Researcher: The target is a bacterial methylated-DNA--protein-cysteine methyltransferase: MNYYTIAPSPLGEMTLQANDEGILGIWFTTQTTRPDDLGQEDANHPVLGLALTQLNEYFSGKRTQFDLPIAAKGTAFQMQVWQALTTIPYGETWSYQELANTIGNPKAVRAVGLANGKNPVSIVVPCHRVIGKNGKLTGYAGGIERKQWLLERESNQGR

The starting nanobody, numbered sequentially along its chain, is: QVQLQESGGGLVQPGGSLRLSCAASGFTVNVFRMSWVRQAPGEGREWVSDIRSFRGKTYYADSVKGRFTIARDNVKNTLYLLMDSLKSDDTAVYYCARSPFAFPGQGGYDYWGQGTQVTVSS

Modelled complex:
Amino acid sequence: MNYYTIAPSPLGEMTLQANDEGILGIWFTTQTTRPDDLGQEDANHPVLGLALTQLNEYFSGKRTQFDLPIAAKGTAFQMQVWQALTTIPYGETWSYQELANTIGNPKAVRAVGLANGKNPVSIVVPCHRVIGKNGKLTGYAGGIERKQWLLERESNQGR
Amino acid sequence: QVQLQESGGGLVQPGGSLRLSCAASGFTVNVFRMSWVRQAPGEGREWVSDIRSFRGKTYYADSVKGRFTIARDNVKNTLYLLMDSLKSDDTAVYYCARSPFAFPGQGGYDYWGQGTQVTVSS
């Protein structure tokens, strides 16, 4: 059974979805990867409530790491990439090559980039922390402006 | 800080029963997968049971099915293992463990209790 809630943020509305095992996704309204069938709206769902609390702390500058159960699934390769993303420290960025190296598949840079773009759990799984080779902001499912905002926020909070 | 503290172990005769408790702090037990893992003398760790987040679906190792029951009390923030029909093979240190912030199949456990000894002897 899937449950969802919609909440405001400095970057616009977010849709959060969970099942009985954990978070299935966090999406901004402009993301096309959000599923059409979200399940039952439940603002009192404890996993969704915890996720909102941690996101609000993140946006206020009081949280740099998340501690949430994740139930989102993909291919084994996708989940390996997404898991590696969680190890990128707040305020830092990696290249796509560094991400590929971290998962032990240095030749898979293009595939890593595709998997990064399919991350279902925005912000909490920090795909926004992966940038192009020359520091260019390439592709973000939530939009380049949101990616820039997140990166600038994290850089300034570390100062 | 996440902390887990087991209690309720002891010496019991074969066929007896025990209830283990795991008091949790720093997080809410119903939002994470919580597990019991045991380690017999001279052996590796063996998964016993887990309870999943929110709705609390339960899973058991074949060696304990029908004899052990995992449960939780969200008000007391406590995980339980009810052990019935105990056998000498159940002698072990029992640990309470939490699944990490990780995608399915991408991690083990991030927090462990200190363990409680269960000894089943005639």
């Amino acid at each position: 059974m899937n449950y969802y809630t919609i909440a405001p943020s400095p970057l616009g509305e977010m849709t959060l979805q969970a099942n009985d095992e954990g978070i299935l996704g966090i999406w901004f309204t402009t993301q096309t990867t959000r599923p059409d069938d979200l399940g039952q709206e439940d603002a009192n769902h404890p996993v969704l409530g915890l996720a909102l609390t941690q996101l609000n702390e993140y946006f206020s500058g009081k949280r740099t790491q998340f501690d949430l159960p994740i139930a989102a699934k993909g291919t084994a390769f996708q989940m390996q990439v997404w898991q590696a993303l969680t190890t990128i420290p707040y305020g830092e960025t990696w290249s796509y090559q560094e991400l590929a190296n971290t998962i032990g598949n240095p030749k898979a840079v293009r595939a890593v980039g595709l998997a990064n773009g399919k991350n279902p759990v925005s912000i909490v799984v920090p795909c926004h922390r992966v940038i192009g080779k020359n520091g260019k902001l390439t592709g973000y499912a939530g939009g380049i402006e949101r990616k820039q905002w997140l990166l600038e926020r994290e850089s300034n909070q570390g100062r | 800080q996440v902390q887990l503290q087991e209690s309720g172990g002891g010496l019991v005769q074969p066929g007896g029963s025990l209830r283990l408790s795991c008091a949790a702090s720093g997080f809410t037990v119903n939002v994470f997968r919580m597990s019991w893992v045991r380690q017999a003398p001279g052996e590796g760790r063996e998964w016993v049971s887990d309870i999943r987040s929110f709705r609390g679906k339960t899973y058991y190792a074949d060696s304990v099915k029908g004899r052990f029951t995992i449960a939780r009390d969200n008000v007391k923030n406590t995980l339980y293992l009810l052990m019935d029909s105990l056998k000498s093979d159940d002698t072990a240190v029992y640990y309470c463990a939490r699944s990490p912030f990780a995608f399915p199949g991408q991690g083990g456990y991030d927090y462990w209790g200190q363990g409680t000894q269960v000894t089943v002897s005639s």

Modeller: Every structure and every effect on binding here comes from computation, not experiment.

Researcher: The binder's F101, in CDR3, rests against target I70 and T86. Does F101L weaken or strengthen binding?

Modeller: It weakens predicted binding greatly, so the starting design remains the template, the best so far on which each mutation is made. The variant has no reliable pose, so its contacts can't tell us why.

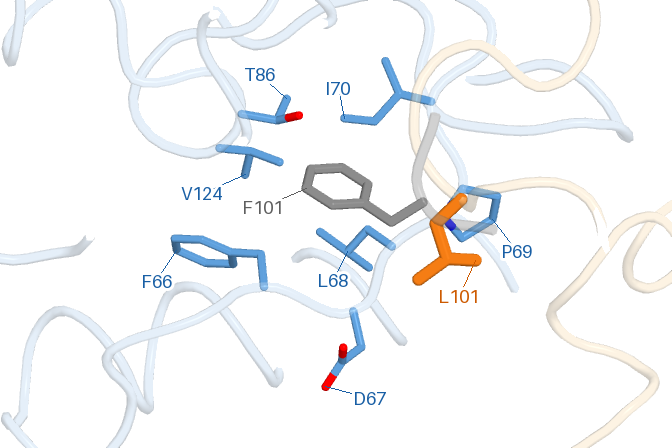
F101L near target I70 and T86, with the old side chain gray, the new one orange and target residues blue. The close-ups each come from a single predicted structure, whose polar contacts are dashed; the text counts only contacts that most of the models share.

Researcher: R98, in CDR3, forms a salt bridge with target D67. Sort R98V into one of three bins: stronger binder, weaker binder or no change.

Modeller: A much weaker binder in the prediction, and it can't be placed with confidence. Valine is short and uncharged, so losing the salt bridge is the likely cause. R98 stays.

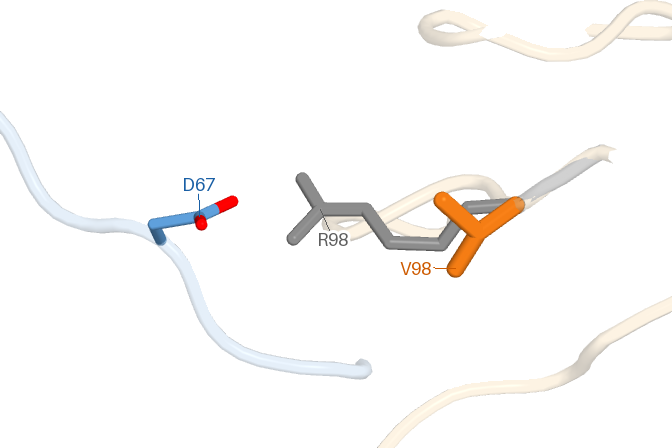
R98V laid onto the template's pose, beside target D67.

Researcher: P104, also in CDR3, has no consistent contact with the target. Is P104I a help, a hindrance or neither?

Modeller: A predicted hindrance, so proline stays. No dependable pose emerges. Proline restricts the backbone, and may help shape the loop without touching the target itself.

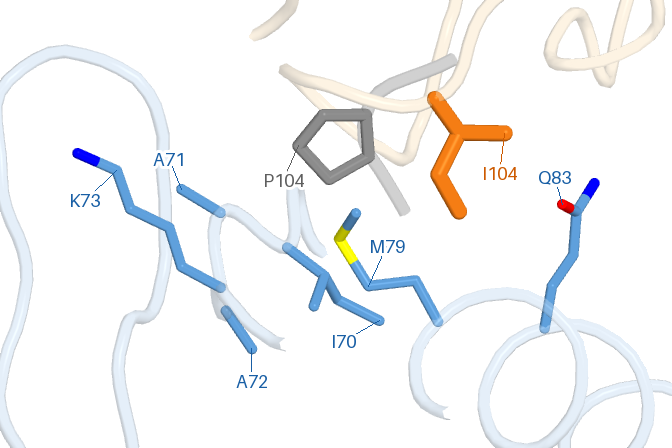
P104I with target I70, K73, M79 and Q83.

Researcher: Back to the binder's R98 and its salt bridge to target D67. What's the verdict on R98Q?

Modeller: Unfavourable, with far weaker predicted binding and no trustworthy pose. Glutamine is polar but neutral. Taken with valine, this suggests that D67 needs a positive partner with enough reach, and the template keeps arginine.

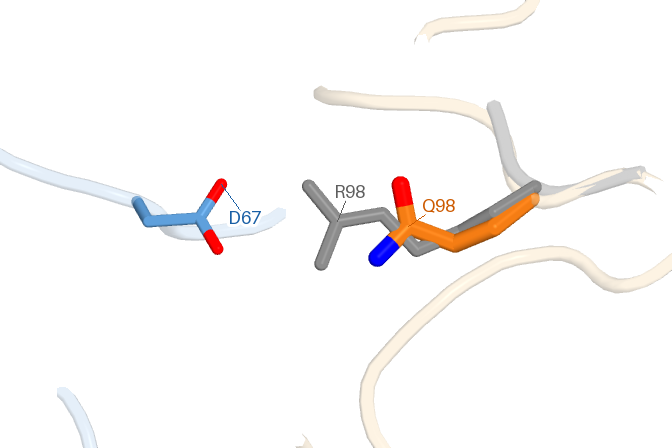
R98Q superimposed on the template's pose, with target D67.

Researcher: F54, in CDR2, lies against target D20 and P46. Weaker or stronger: the binder with F54I?

Modeller: Neither, in the prediction, so the template stands. Isoleucine touches the same residues, and its backbone hydrogen-bonds to that of D20. An aliphatic side chain can apparently stand in for the ring.

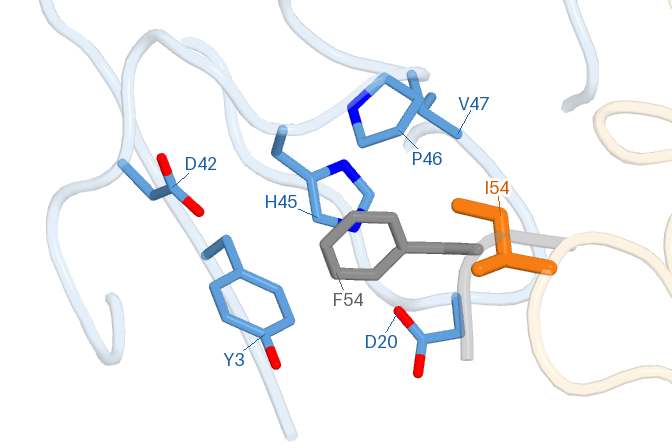
F54I beside target D20, H45 and P46.

Researcher: Tell me whether F54L, replacing that same ring against target D20 and P46, affects binding.

Modeller: It seems to: predicted binding improves, and F54L joins the template. Leucine has the same packing partners and backbone hydrogen bond as isoleucine, so the contacts don't explain its advantage. Branching farther from the backbone may let it fit more comfortably against P46.

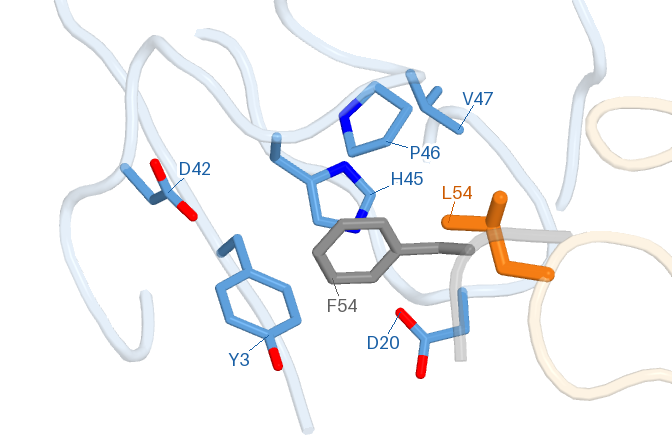
F54L beside target D20, H45 and P46.

Researcher: In this template, the binder's F101 touches target I70, Q83 and T86. Does F101L weaken or strengthen binding here?

Modeller: It weakens modelled binding, and F101 stays. Leucine still meets I70 and T86, but not Q83. The binder's P100 and A102 lose their backbone hydrogen bonds to target I70, and A102 leaves target A71. New contacts, from binder L54 to target H45 and binder F103 to target I70 and W82, apparently don't compensate.

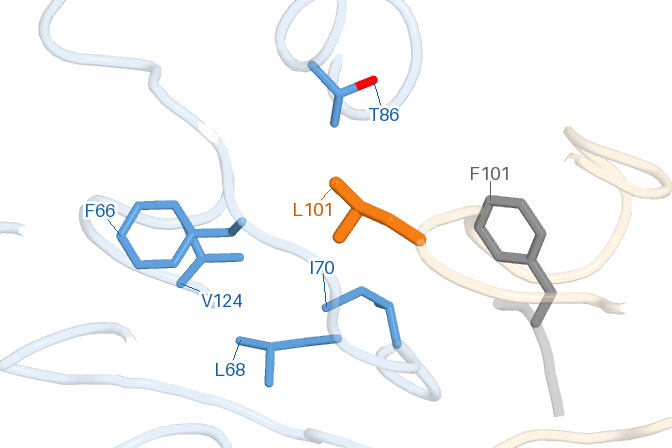
F101L near target I70 and T86, with the previous binder laid onto the new pose.

Researcher: The binder's L54 sits against target D20 and P46, with a backbone hydrogen bond to D20. Which bin for L54N: stronger, weaker or no change?

Modeller: Weaker, by prediction, so leucine stays. The pose shifts, and asparagine keeps only the packing against D20. Binder S53 stops packing against target E21, and binder R55 loses its salt bridge to D20. A nonpolar contact with P46 probably helps seat the whole loop.

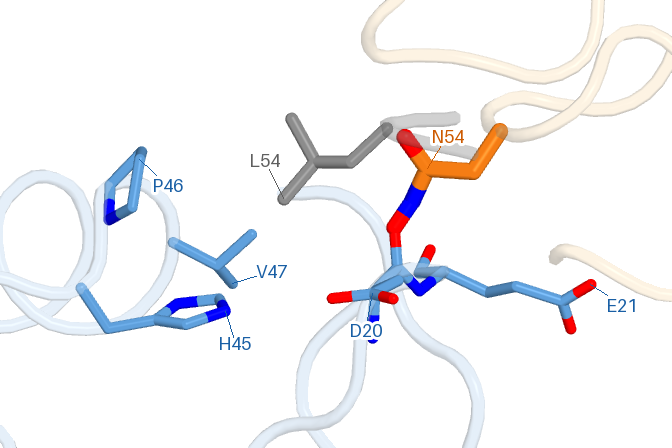
L54N with target D20, E21 and P46.

Researcher: Take the binder's F101, against target I70, Q83 and T86. Is F101P a help, a hindrance or neither?

Modeller: Neither, really: computed binding is about level, and the template is unchanged. Proline touches target L68 instead. Binder L54 gains target H45, and binder F103 gains target I70 and W82. Binder S53 loses its hydrogen bond to target E21, and binder P100 and A102 lose theirs to I70. Much of this also happens with leucine, so the contacts leave proline's tolerance unexplained.

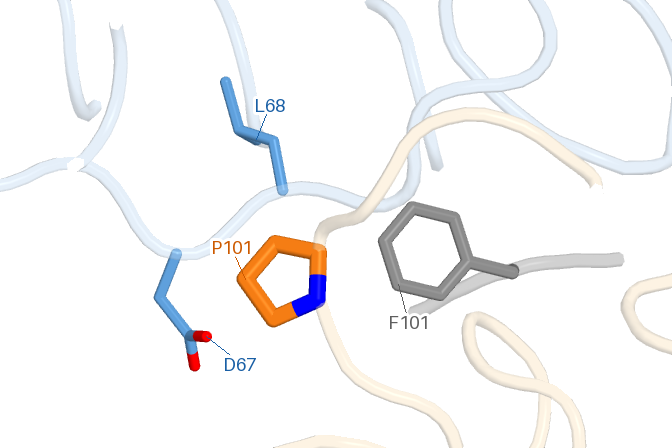
F101P near target D67 and L68, with the previous binder overlaid on the new pose.

Researcher: What's the verdict on L54V, where the binder's leucine meets target D20 and P46?

Modeller: Unfavourable, with weaker predicted binding, so L54 remains. Valine keeps both partners and the backbone hydrogen bond, leaving no lost contact to blame. Being shorter than leucine or isoleucine, it may fill the space less well.

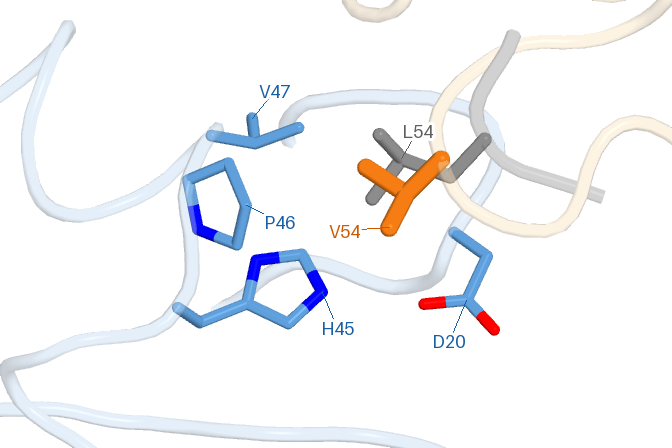
L54V beside target D20 and P46.

Researcher: F32, in CDR1, lies along target D67, L68 and P69. Weaker or stronger with F32H?

Modeller: Weaker, as modelled, and F32 stays. Histidine keeps D67 and P69 but loses L68. Binder S53 also loses its hydrogen bond to target E21, and binder L54 its packing against target D20. A smaller, more polar ring probably covers this stretch of loop less well.

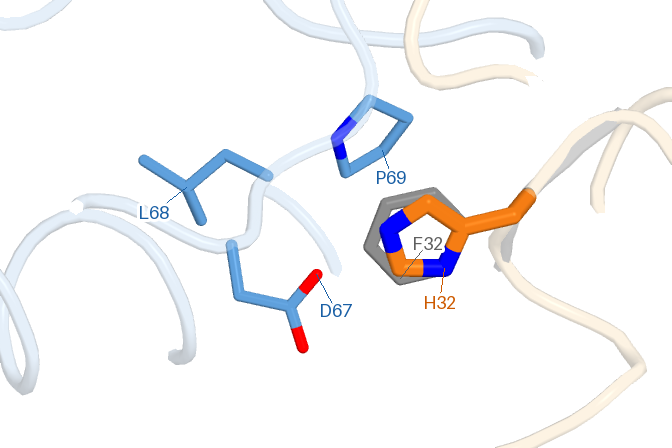
F32H with target D67, L68 and P69.

Researcher: S53, in CDR2, hydrogen-bonds to the backbone of target D20 and E21 and nestles against E21. Tell me whether S53K affects binding.

Modeller: It seems to: predicted binding weakens sharply, so the mutation is dropped. There is no reliable pose to inspect. Lysine might seem suited to these acidic residues, but a position so close to their backbone may have no room for it.

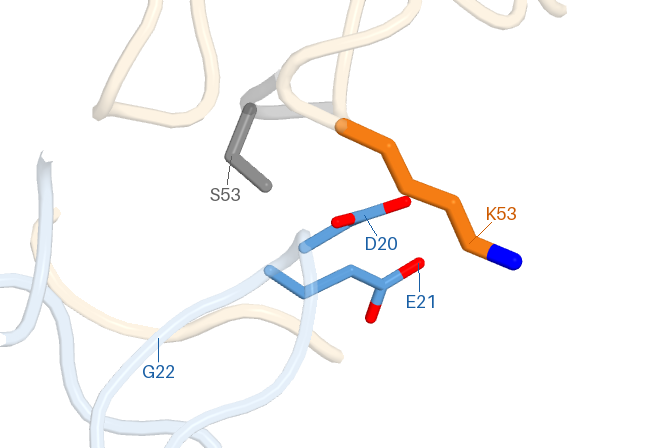
S53K near target D20, E21 and G22.

Researcher: R52, in CDR2, leans on target E21 and forms a salt bridge with it. Does R52Y weaken or strengthen binding?

Modeller: Neither; predicted binding is steady, and the template stays. Tyrosine still rests on E21, while binder K57 takes up a salt bridge to it. That may offset losing arginine's charge, along with binder S53's hydrogen bonds to target D20 and E21 and binder R55's packing against D20.

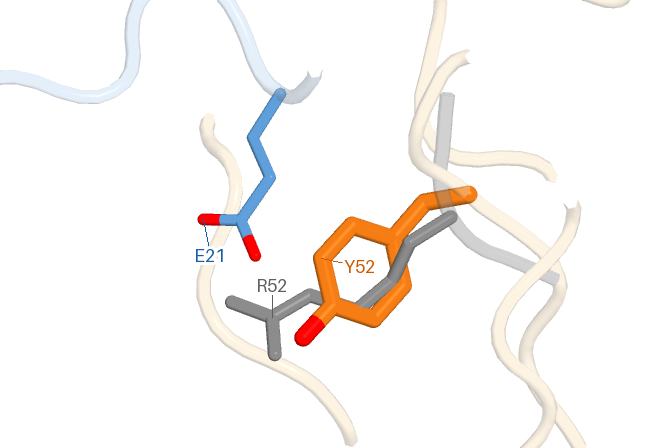
R52Y beside target E21.

Researcher: The binder's F32 covers target D67, L68 and P69. Sort F32M: stronger binder, weaker binder or no change?

Modeller: No real change is predicted, so F32 remains. Methionine reaches the same residues, though binder S53 loses its hydrogen bond to target D20 and binder F103 leaves target K73. Set beside histidine, this suggests that nonpolar coverage matters more than an aromatic ring.

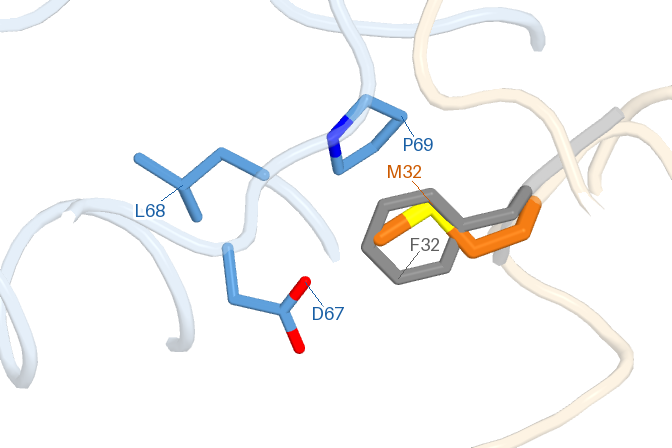
F32M with target D67, L68 and P69.

Researcher: The binder's S53 touches target E21 and hydrogen-bonds to the backbone there and at D20. Could you give me your verdict on S53G: help, hindrance or neither?

Modeller: A help to predicted binding, and S53G joins F54L in the template. Glycine only grazes D20 and E21, so added contact isn't the explanation. Removing the side chain may ease crowding or free the loop's backbone, which would also fit the result with lysine.

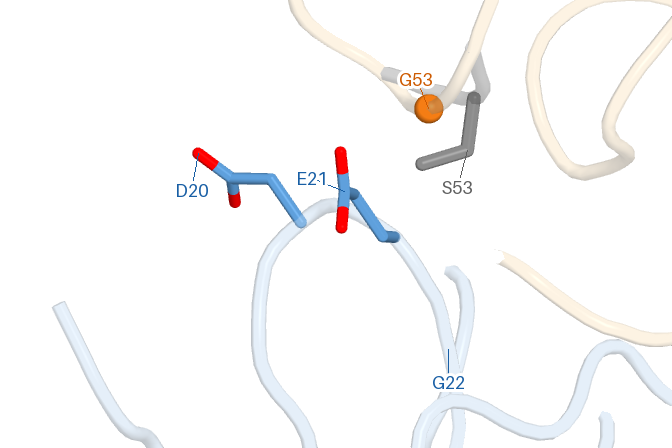
S53G near target D20, E21 and G22.

Researcher: This step returns to the binder's F101, still against target I70, Q83 and T86. What's the verdict on F101T?

Modeller: Unfavourable, with weaker predicted binding, so the template keeps phenylalanine. The pose shifts, with threonine touching target L68 and I70 and hydrogen-bonding to the backbone of L68. Binder F103 picks up target I70 and W82, and its backbone hydrogen-bonds to Q83. But binder P100 and A102 lose their backbone hydrogen bonds to I70, and A102 comes off target A71. The ring probably helps hold CDR3 in that pairing with I70. Proline loses the same bonds at no clear cost, though, so they can't be the whole explanation.

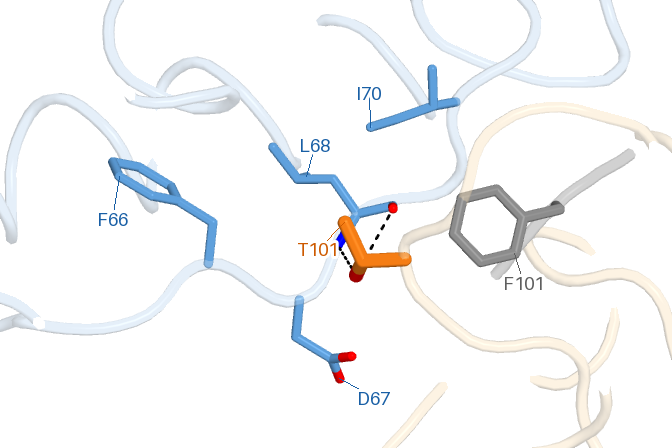
F101T near target L68 and I70, with the previous binder superimposed on the new pose.

Researcher: With glycine next door, the binder's R52 now hardly reaches target E21. Weaker or stronger: the binder with R52I?

Modeller: Stronger, as computed, and R52I enters the template. Isoleucine settles against E21, perhaps using the nonpolar part of the glutamate side chain better than a mobile arginine does. Tyrosine also touches E21 without a gain, but that step has serine at binder position 53, so the two aren't directly comparable.

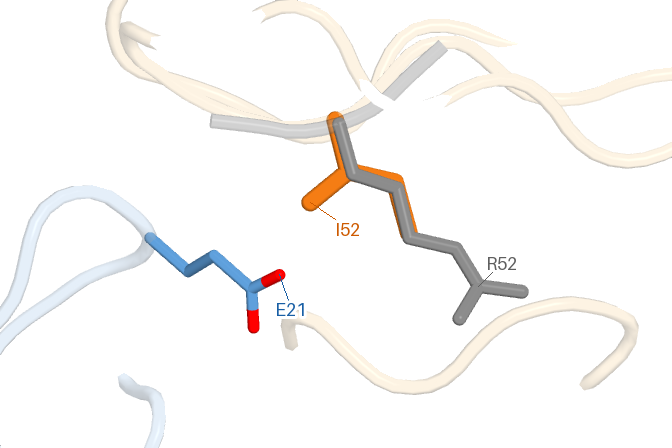
R52I beside target E21.

Researcher: P100, in CDR3, makes a backbone hydrogen bond with the backbone of target I70. Tell me whether P100N affects binding.

Modeller: It doesn't appear to: predicted binding is about the same, and proline stays. Asparagine keeps the hydrogen bond, while binder F103 loses touch with target K73. Because the bond runs between backbones, it probably depends little on which of these side chains is present.

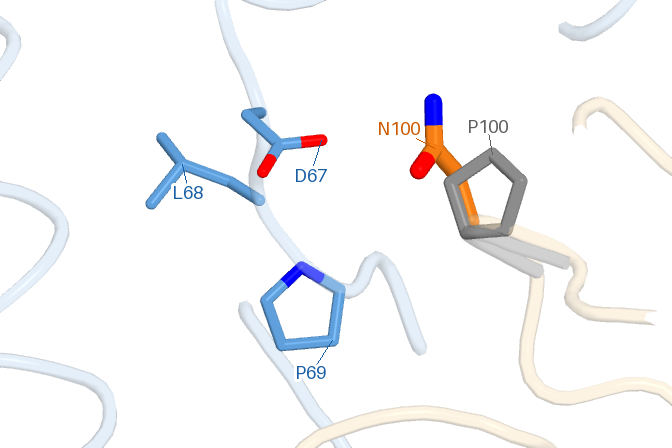
P100N near target D67, L68 and P69.

Researcher: Which design ranks highest overall?

Modeller: The template carrying R52I/S53G/F54L, all in CDR2. Its predicted binding is far better than the starting design's, and its interface is modelled with confidence.

Its sequence is: QVQLQESGGGLVQPGGSLRLSCAASGFTVNVFRMSWVRQAPGEGREWVSDIIGLRGKTYYADSVKGRFTIARDNVKNTLYLLMDSLKSDDTAVYYCARSPFAFPGQGGYDYWGQGTQVTVSS

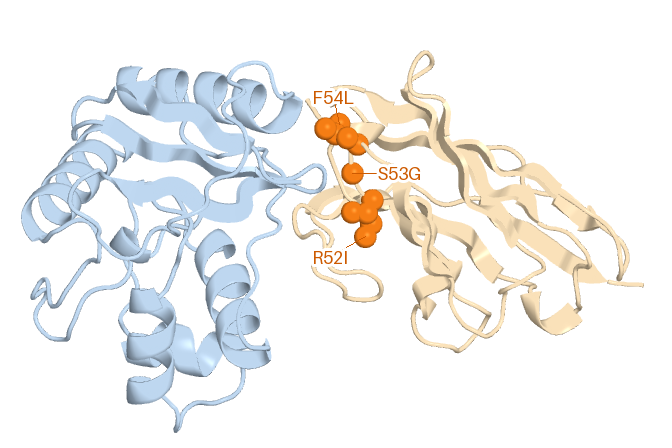
The whole final complex, with the target pale blue, the binder pale orange and the side chains changed by R52I/S53G/F54L as orange spheres.

Researcher: So what does this target want from a binder?

Modeller: The predictions favour a binder that holds two of the target's loops, one running from D67 to K73 and the other at D20 and E21.

On the first, they favour arginine at binder position 98, paired with target D67, and a sizeable nonpolar side chain at binder position 32, where phenylalanine or methionine covers target D67, L68 and P69. Binder F101 spans from target I70 to the helix carrying Q83 and T86, and of its replacements only proline keeps pace. Around it, the backbones of binder P100 and A102 hydrogen-bond to I70, while binder F103 lies against target A71, K73 and M79, although no step tests A102 or F103 directly.

On the second loop, fit seems to count for more than extra positive charge, despite the acidic surface. The predictions favour isoleucine at binder position 52 against target E21, glycine at 53, and leucine at 54 against target D20 and P46, with binder R55 keeping its salt bridge to D20.

The binder changes they count most heavily against are a neutral residue at 98 and lysine at 53. They also disfavour a shorter or polar side chain at 54, histidine at 32, leucine or threonine at 101, and isoleucine in place of P104, a proline that may matter for the loop's shape even without steady contact with the target.